# Nanobody variants against ClpS

The target is the bacterial ATP-dependent Clp protease adapter protein ClpS.

Target sequence: MATEPGQHRGTAILEREEARDAKPPRWKVVLLNDDYTTMEFVIHVLKSYFHKSHAEATELMLTVHEQGSAVAGVYSRDIAETKVAQVQAAATAEGHPLRCRAEPE

Starting nanobody, numbered sequentially along the chain: QVQLVESGGGLVQAGDSLRLSCAASGRFNNIFEYGWFRQAPGKERERVASINLIEDTIDYADSVKGRFTISRDNAKRTLYLQMNTLKPEDTAVYYCAALDLDGQYYWGQGTQVTVSS

All structures and binding outcomes here are computed, not measured in the lab.

## 1. Asp56 to Asn

According to the prediction, Asp56 to Asn in the binder's CDR2 makes it no better or worse at holding the target. Both side chains rest against target His54, so the negative charge seems dispensable. The starting design remains the baseline.

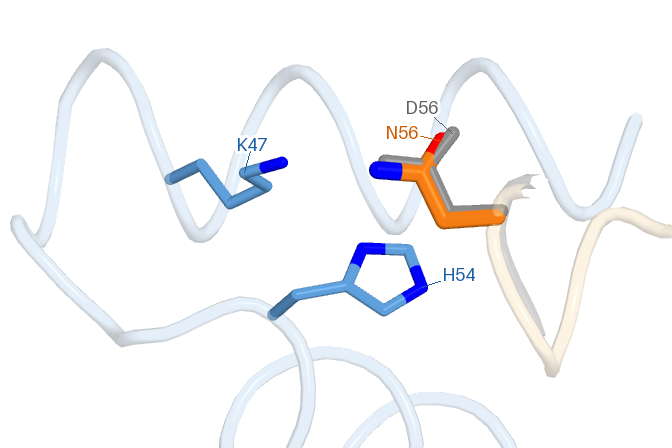
Asp56 to Asn near target Lys47 and His54, with the old side chain gray, the new one orange and target residues blue. Throughout, dashed lines are the polar contacts of just the one model drawn; the description keeps to bonds found in a majority of the models.

## 2. Tyr34 to Ser

Relative to the baseline, Tyr34 to Ser in CDR1 seems to leave predicted complex formation unaffected. The tyrosine only grazes target Glu40, and serine makes no lasting contact. Hydrogen bonds from binder Ile54 to target His54 and binder Arg77 to target Glu94 disappear without evident cost. Tyr34 stays.

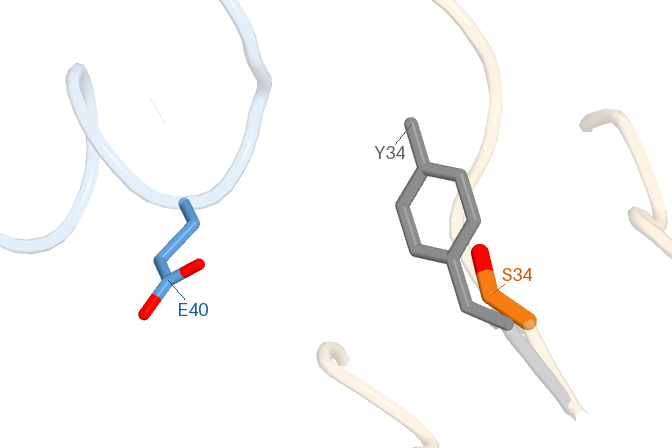
Tyr34 to Ser, with target Glu40.

## 3. Asn29 to Gly

With Asn29 to Gly in CDR1, binding is expected to increase. Glycine gives up asparagine's hydrogen bond to target Asp34 and its packing against Asp34 and Asp35. It keeps the backbone pairing with Asp35 and adds a backbone hydrogen bond to target His65. A flexible residue without a side chain may settle more easily here. This variant becomes the baseline.

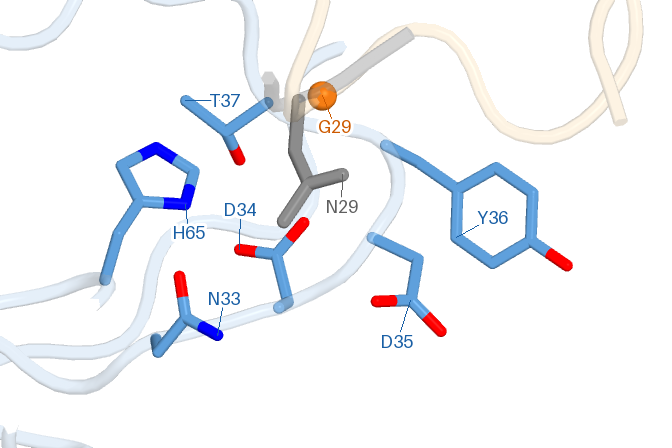
Asn29 to Gly, with target Asp34, Asp35 and His65.

## 4. Phe28 to Tyr and Leu53 to Val

On replacing Phe28 with Tyr in CDR1 and Leu53 with Val in CDR2, predicted binding improves. Tyr28 keeps the same contacts with target Asp35, Tyr36 and Thr38, and Val53 still meets target Glu40. Binder Phe32 now reaches target Met39, while binder Arg72 loses its packing against Glu40. Neither replacement can be credited alone, and both are carried forward.

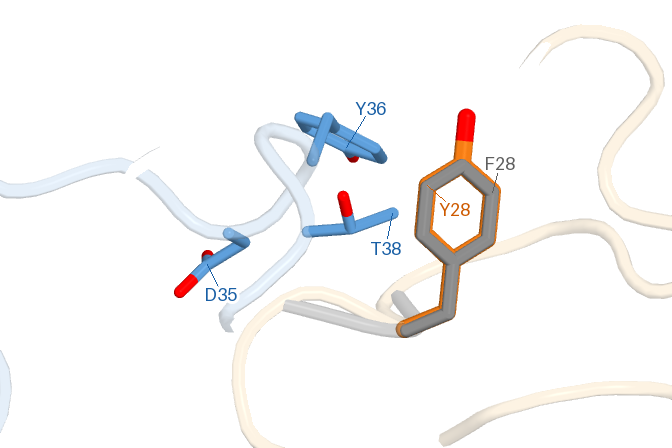
Phe28 to Tyr, with target Asp35, Tyr36 and Thr38.

## 5. Gly29 to Asn and Val53 to Leu

According to the prediction, Gly29 to Asn with Val53 to Leu makes the binder far worse at holding the target. Asn29 regains target Asp34 and keeps the His65 bond, and Leu53 still meets target Glu40. However, binder Arg27 loses target Tyr36, and binder Ile54 loses target Met61. The larger side chains may nudge both loops out of place. The baseline stands.

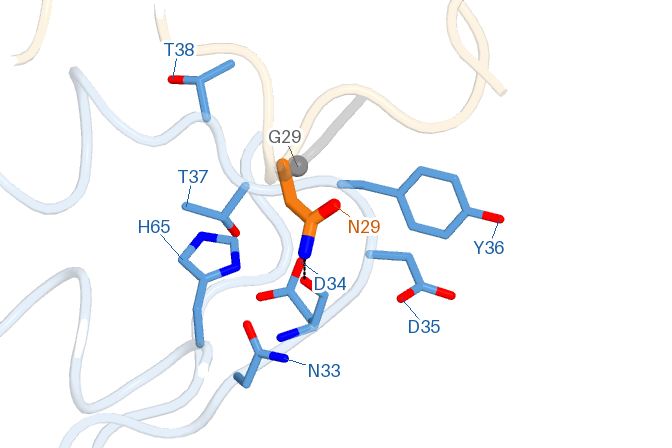
Gly29 to Asn, with target Asp34, Asp35 and His65.

## 6. Arg27 to Gln and Ile54 to Tyr

Relative to the baseline, Arg27 to Gln in CDR1 with Ile54 to Tyr in CDR2 is predicted to disfavor complex formation. Gln27 trades the salt bridge with target Asp35 for a neutral hydrogen bond. Tyr54 extends beyond target Met39 and Met61 to Thr58 and Leu62, yet this broader contact brings no net benefit. The lost charge is a plausible cause, though not isolated. Neither replacement is kept.

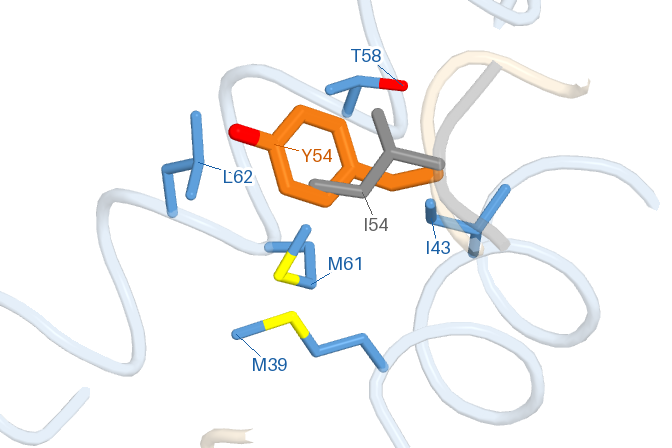
Ile54 to Tyr, with target Met39, Thr58, Met61 and Leu62.

## 7. Arg27 to Leu and Tyr28 to Phe

With Arg27 to Leu and Tyr28 to Phe, binding is expected to decrease. Leu27 still lies against target Asp35 and Tyr36 but cannot form a salt bridge. Phe28 loses target Tyr36, and the contacts of binder Gly29 with target His65 and binder Phe32 with target Met39 vanish. The missing charge is again a suspect. The baseline is unchanged.

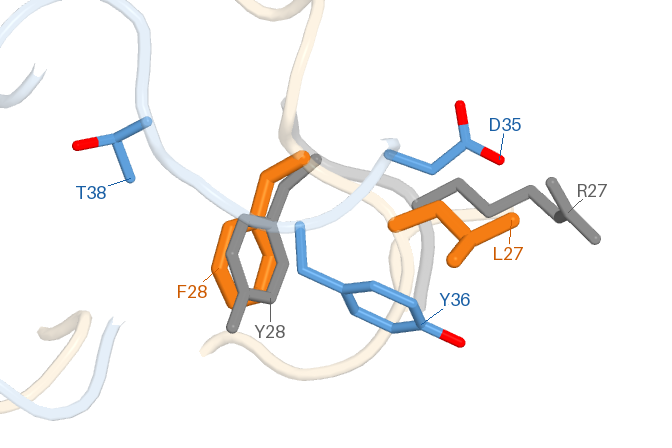
Arg27 to Leu and Tyr28 to Phe, with target Asp35, Tyr36 and Thr38.

## 8. Gly26 to Tyr and Val53 to His

On replacing Gly26 with Tyr in CDR1 and Val53 with His, predicted binding suffers. Position 26 stays at the fringe, while His53 adds hydrogen bonds to target Glu40 and His54. Meanwhile binder Tyr28, Gly29 and Ile54 lose target Tyr36, His65 and Met39, respectively. Added bulk at either position may disturb the fit. Both replacements are dropped.

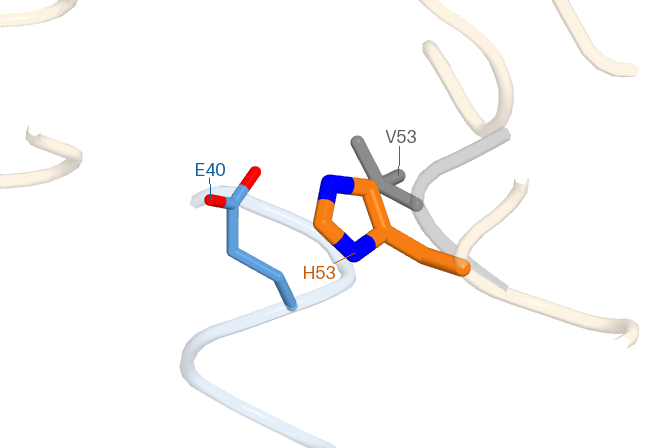
Val53 to His, with target Glu40.

## 9. Gly29 to Asn and Phe32 to Tyr

According to the prediction, Gly29 to Asn with Phe32 to Tyr in CDR1 weakens the binder's hold. Asn29 adds hydrogen bonds to target Asn33 and Asp34, and Tyr32 meets target Met39 as phenylalanine does. As in variant 5, binder Arg27 loses target Tyr36, suggesting that asparagine shifts the loop despite its extra bonds. The baseline stays.

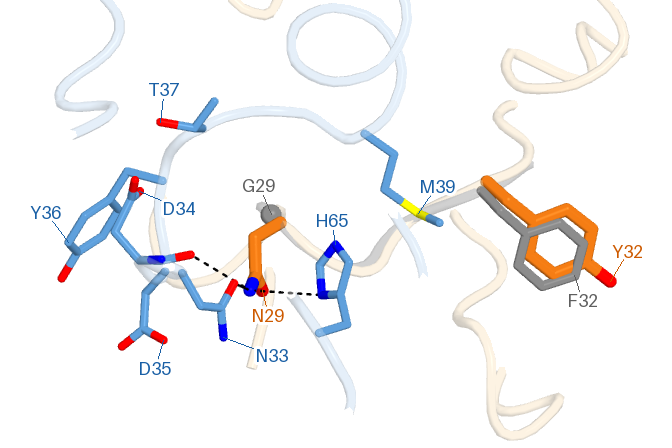
Gly29 to Asn and Phe32 to Tyr, with target Asn33, Asp34, Asp35 and Met39.

## 10. Tyr28 to Ile

Relative to the baseline, Tyr28 to Ile is predicted to favor complex formation. Isoleucine keeps the backbone bond with target Asp35 and the packing against Thr38. It loses target Tyr36, and binder Phe32 slips from target Met39, so the contacts do not explain the gain. The branched side chain may steady the backbone in its paired shape. This variant becomes the baseline.

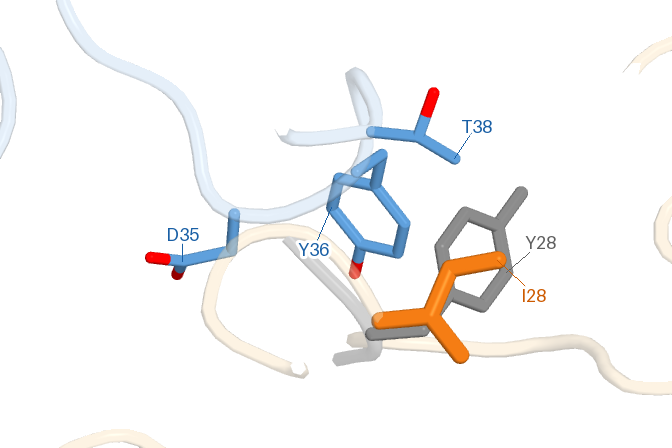
Tyr28 to Ile, with target Asp35, Tyr36 and Thr38.

## 11. Ile54 to Lys

With Ile54 to Lys, binding is expected to fall sharply. Isoleucine nestles against target Met39, Thr58 and Met61, whereas lysine makes only backbone hydrogen bonds, to target His54 and Thr58. A charged side chain probably suits this largely nonpolar patch poorly. Ile54 stays.

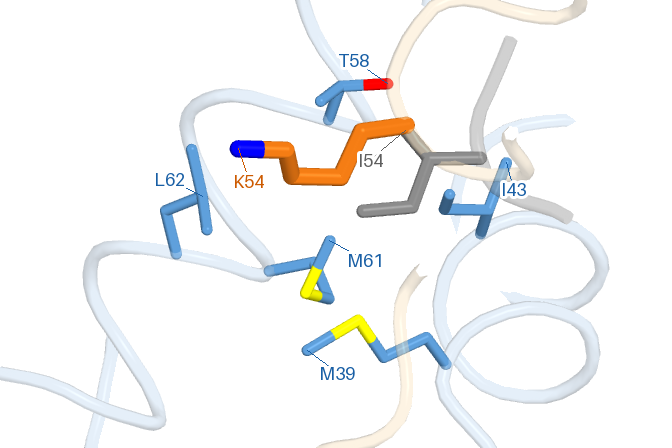
Ile54 to Lys, with target Met39, Thr58 and Met61.

## 12. Arg27 to Tyr

On replacing Arg27 with Tyr, predicted binding suffers. The ring still touches target Asp35 and Tyr36, but the salt bridge is gone. This lone replacement supports the inference from variants 6 and 7 that the positive charge matters. Arg27 is retained.

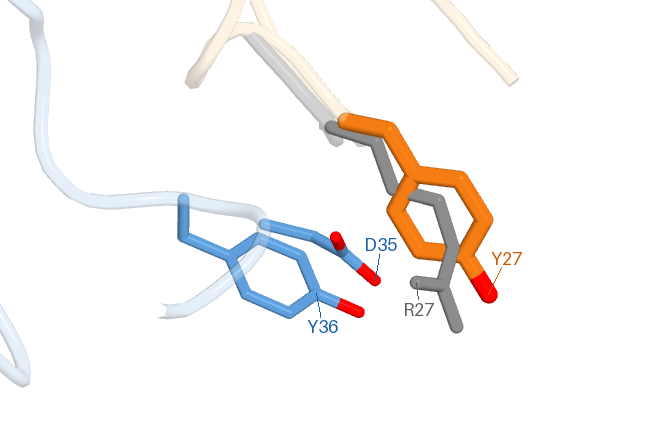
Arg27 to Tyr, with target Asp35 and Tyr36.

## 13. Arg27 to Tyr and Phe32 to Trp

According to the prediction, Arg27 to Tyr with Phe32 to Trp makes the binder worse at holding the target. The salt bridge to target Asp35 is again absent. Trp32, like phenylalanine, only brushes target Met39, so the larger ring offers no apparent compensation. The baseline holds.

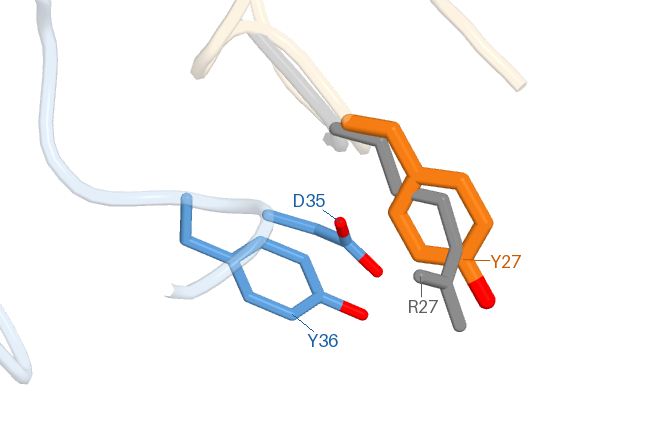
Arg27 to Tyr, with target Asp35 and Tyr36.

## 14. Gly26 to Leu and Glu55 to Arg

Relative to the baseline, Gly26 to Leu with Glu55 to Arg in CDR2 is predicted to strongly disfavor complex formation. Leu26 stays marginal to target Asp35 and Tyr36, and Arg55 loses glutamate's faint touch on target His54. Binder Asn30 even gains a hydrogen bond to target His65. These contacts leave the drop unexplained, though lost glycine flexibility or the reversed charge could contribute. Neither replacement is kept.

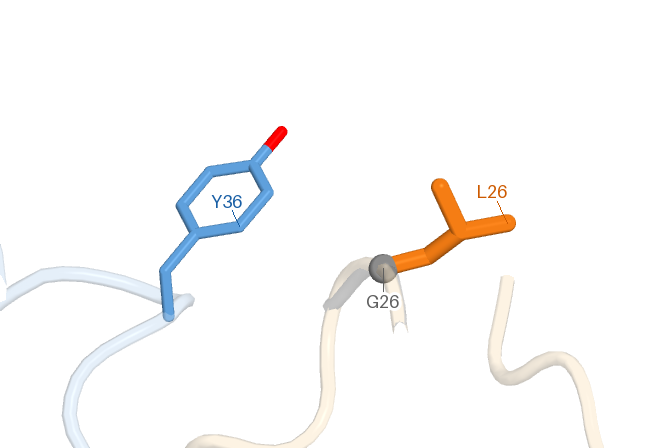
Gly26 to Leu, with target Tyr36.

## 15. Gly29 to Asp

With Gly29 to Asp, binding is expected to decrease greatly. Glycine bonds through its backbone to target Asp35 and His65, but the aspartate variant yields no reliable bound arrangement, so its contacts are unknown. Crowding and repulsion from target Asp34 and Asp35 are plausible causes. Gly29 stays.

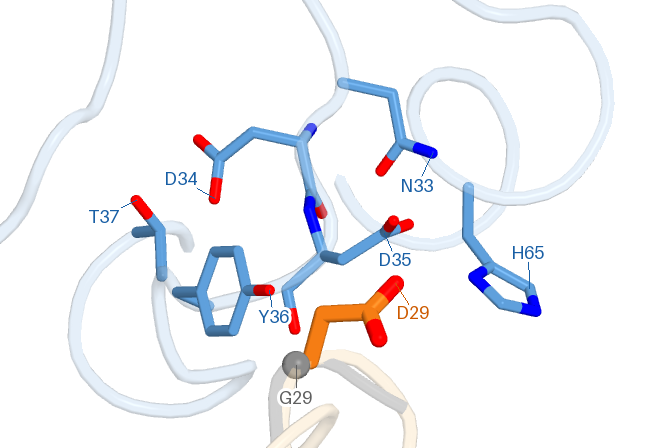
Gly29 to Asp, with target Asp34, Asp35 and His65.

## 16. Ile54 to Leu and Asp56 to Leu

On replacing both Ile54 and Asp56 with Leu, predicted binding improves. Leu54 preserves the contacts with target Met39, Thr58, Met61 and His54. Leu56 lies against target His54, which Asp56 no longer steadily touches in the baseline, while CDR3 Leu101 loses target His65. Added nonpolar contact may help, but the replacements cannot be judged separately. Both are carried forward.

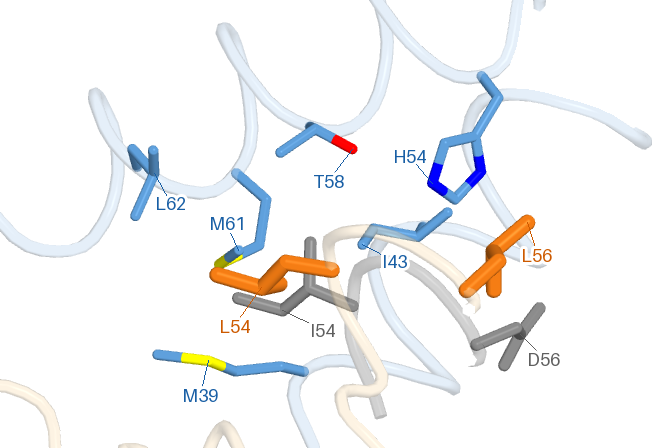
Ile54 to Leu and Asp56 to Leu, with target Met39, His54, Thr58 and Met61.

## What ClpS wants from a binder

Variant 16 is the best design overall, with a confidently modelled interface and far better predicted binding than the start. It carries Phe28 to Ile, Asn29 to Gly, Leu53 to Val, Ile54 to Leu and Asp56 to Leu.

Final sequence: QVQLVESGGGLVQAGDSLRLSCAASGRIGNIFEYGWFRQAPGKERERVASINVLELTIDYADSVKGRFTISRDNAKRTLYLQMNTLKPEDTAVYYCAALDLDGQYYWGQGTQVTVSS

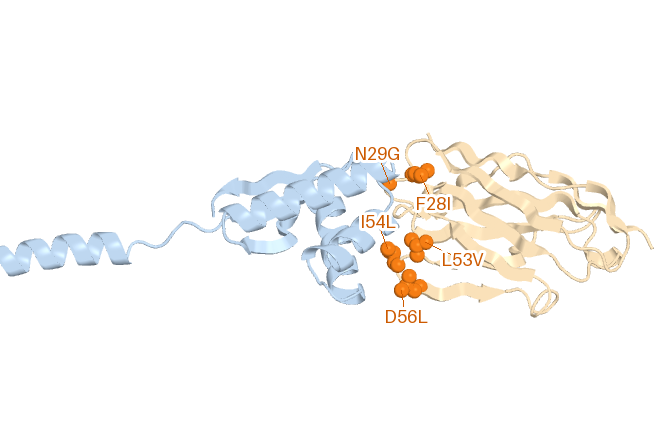
The final complex, with the target pale blue, the binder pale orange and side chains that differ from the start as orange spheres.

In CDR1, the predictions favor positively charged Arg27 against target Asp35, branched Ile28 against target Thr38, and Gly29, whose backbone bonds to target Asp35 and His65. In CDR2 they favor an aliphatic residue at 54 against target Met39, Thr58 and Met61. Small Val53 beside target Glu40 and nonpolar Leu56 on target His54 also fit, though each arrives with another replacement.

Several untested binder positions complete the modelled interface. In the framework, Arg72 forms a salt bridge with target Glu40, Asn74 hydrogen-bonds to target Thr38, and Arg77 bonds to target Glu94, Gly95 and His96. Leu101 in CDR3 covers target Met39 and Leu62.

The predictions argue against removing the charge at 27, putting Asp or Asn at 29, or placing Lys at 54. Bulk at 26 is also suspect, though never tested alone. Extra hydrogen bonds are no guarantee of better predicted binding, and preserving the salt bridge, the backbone pairing and the nonpolar fit appears to matter more.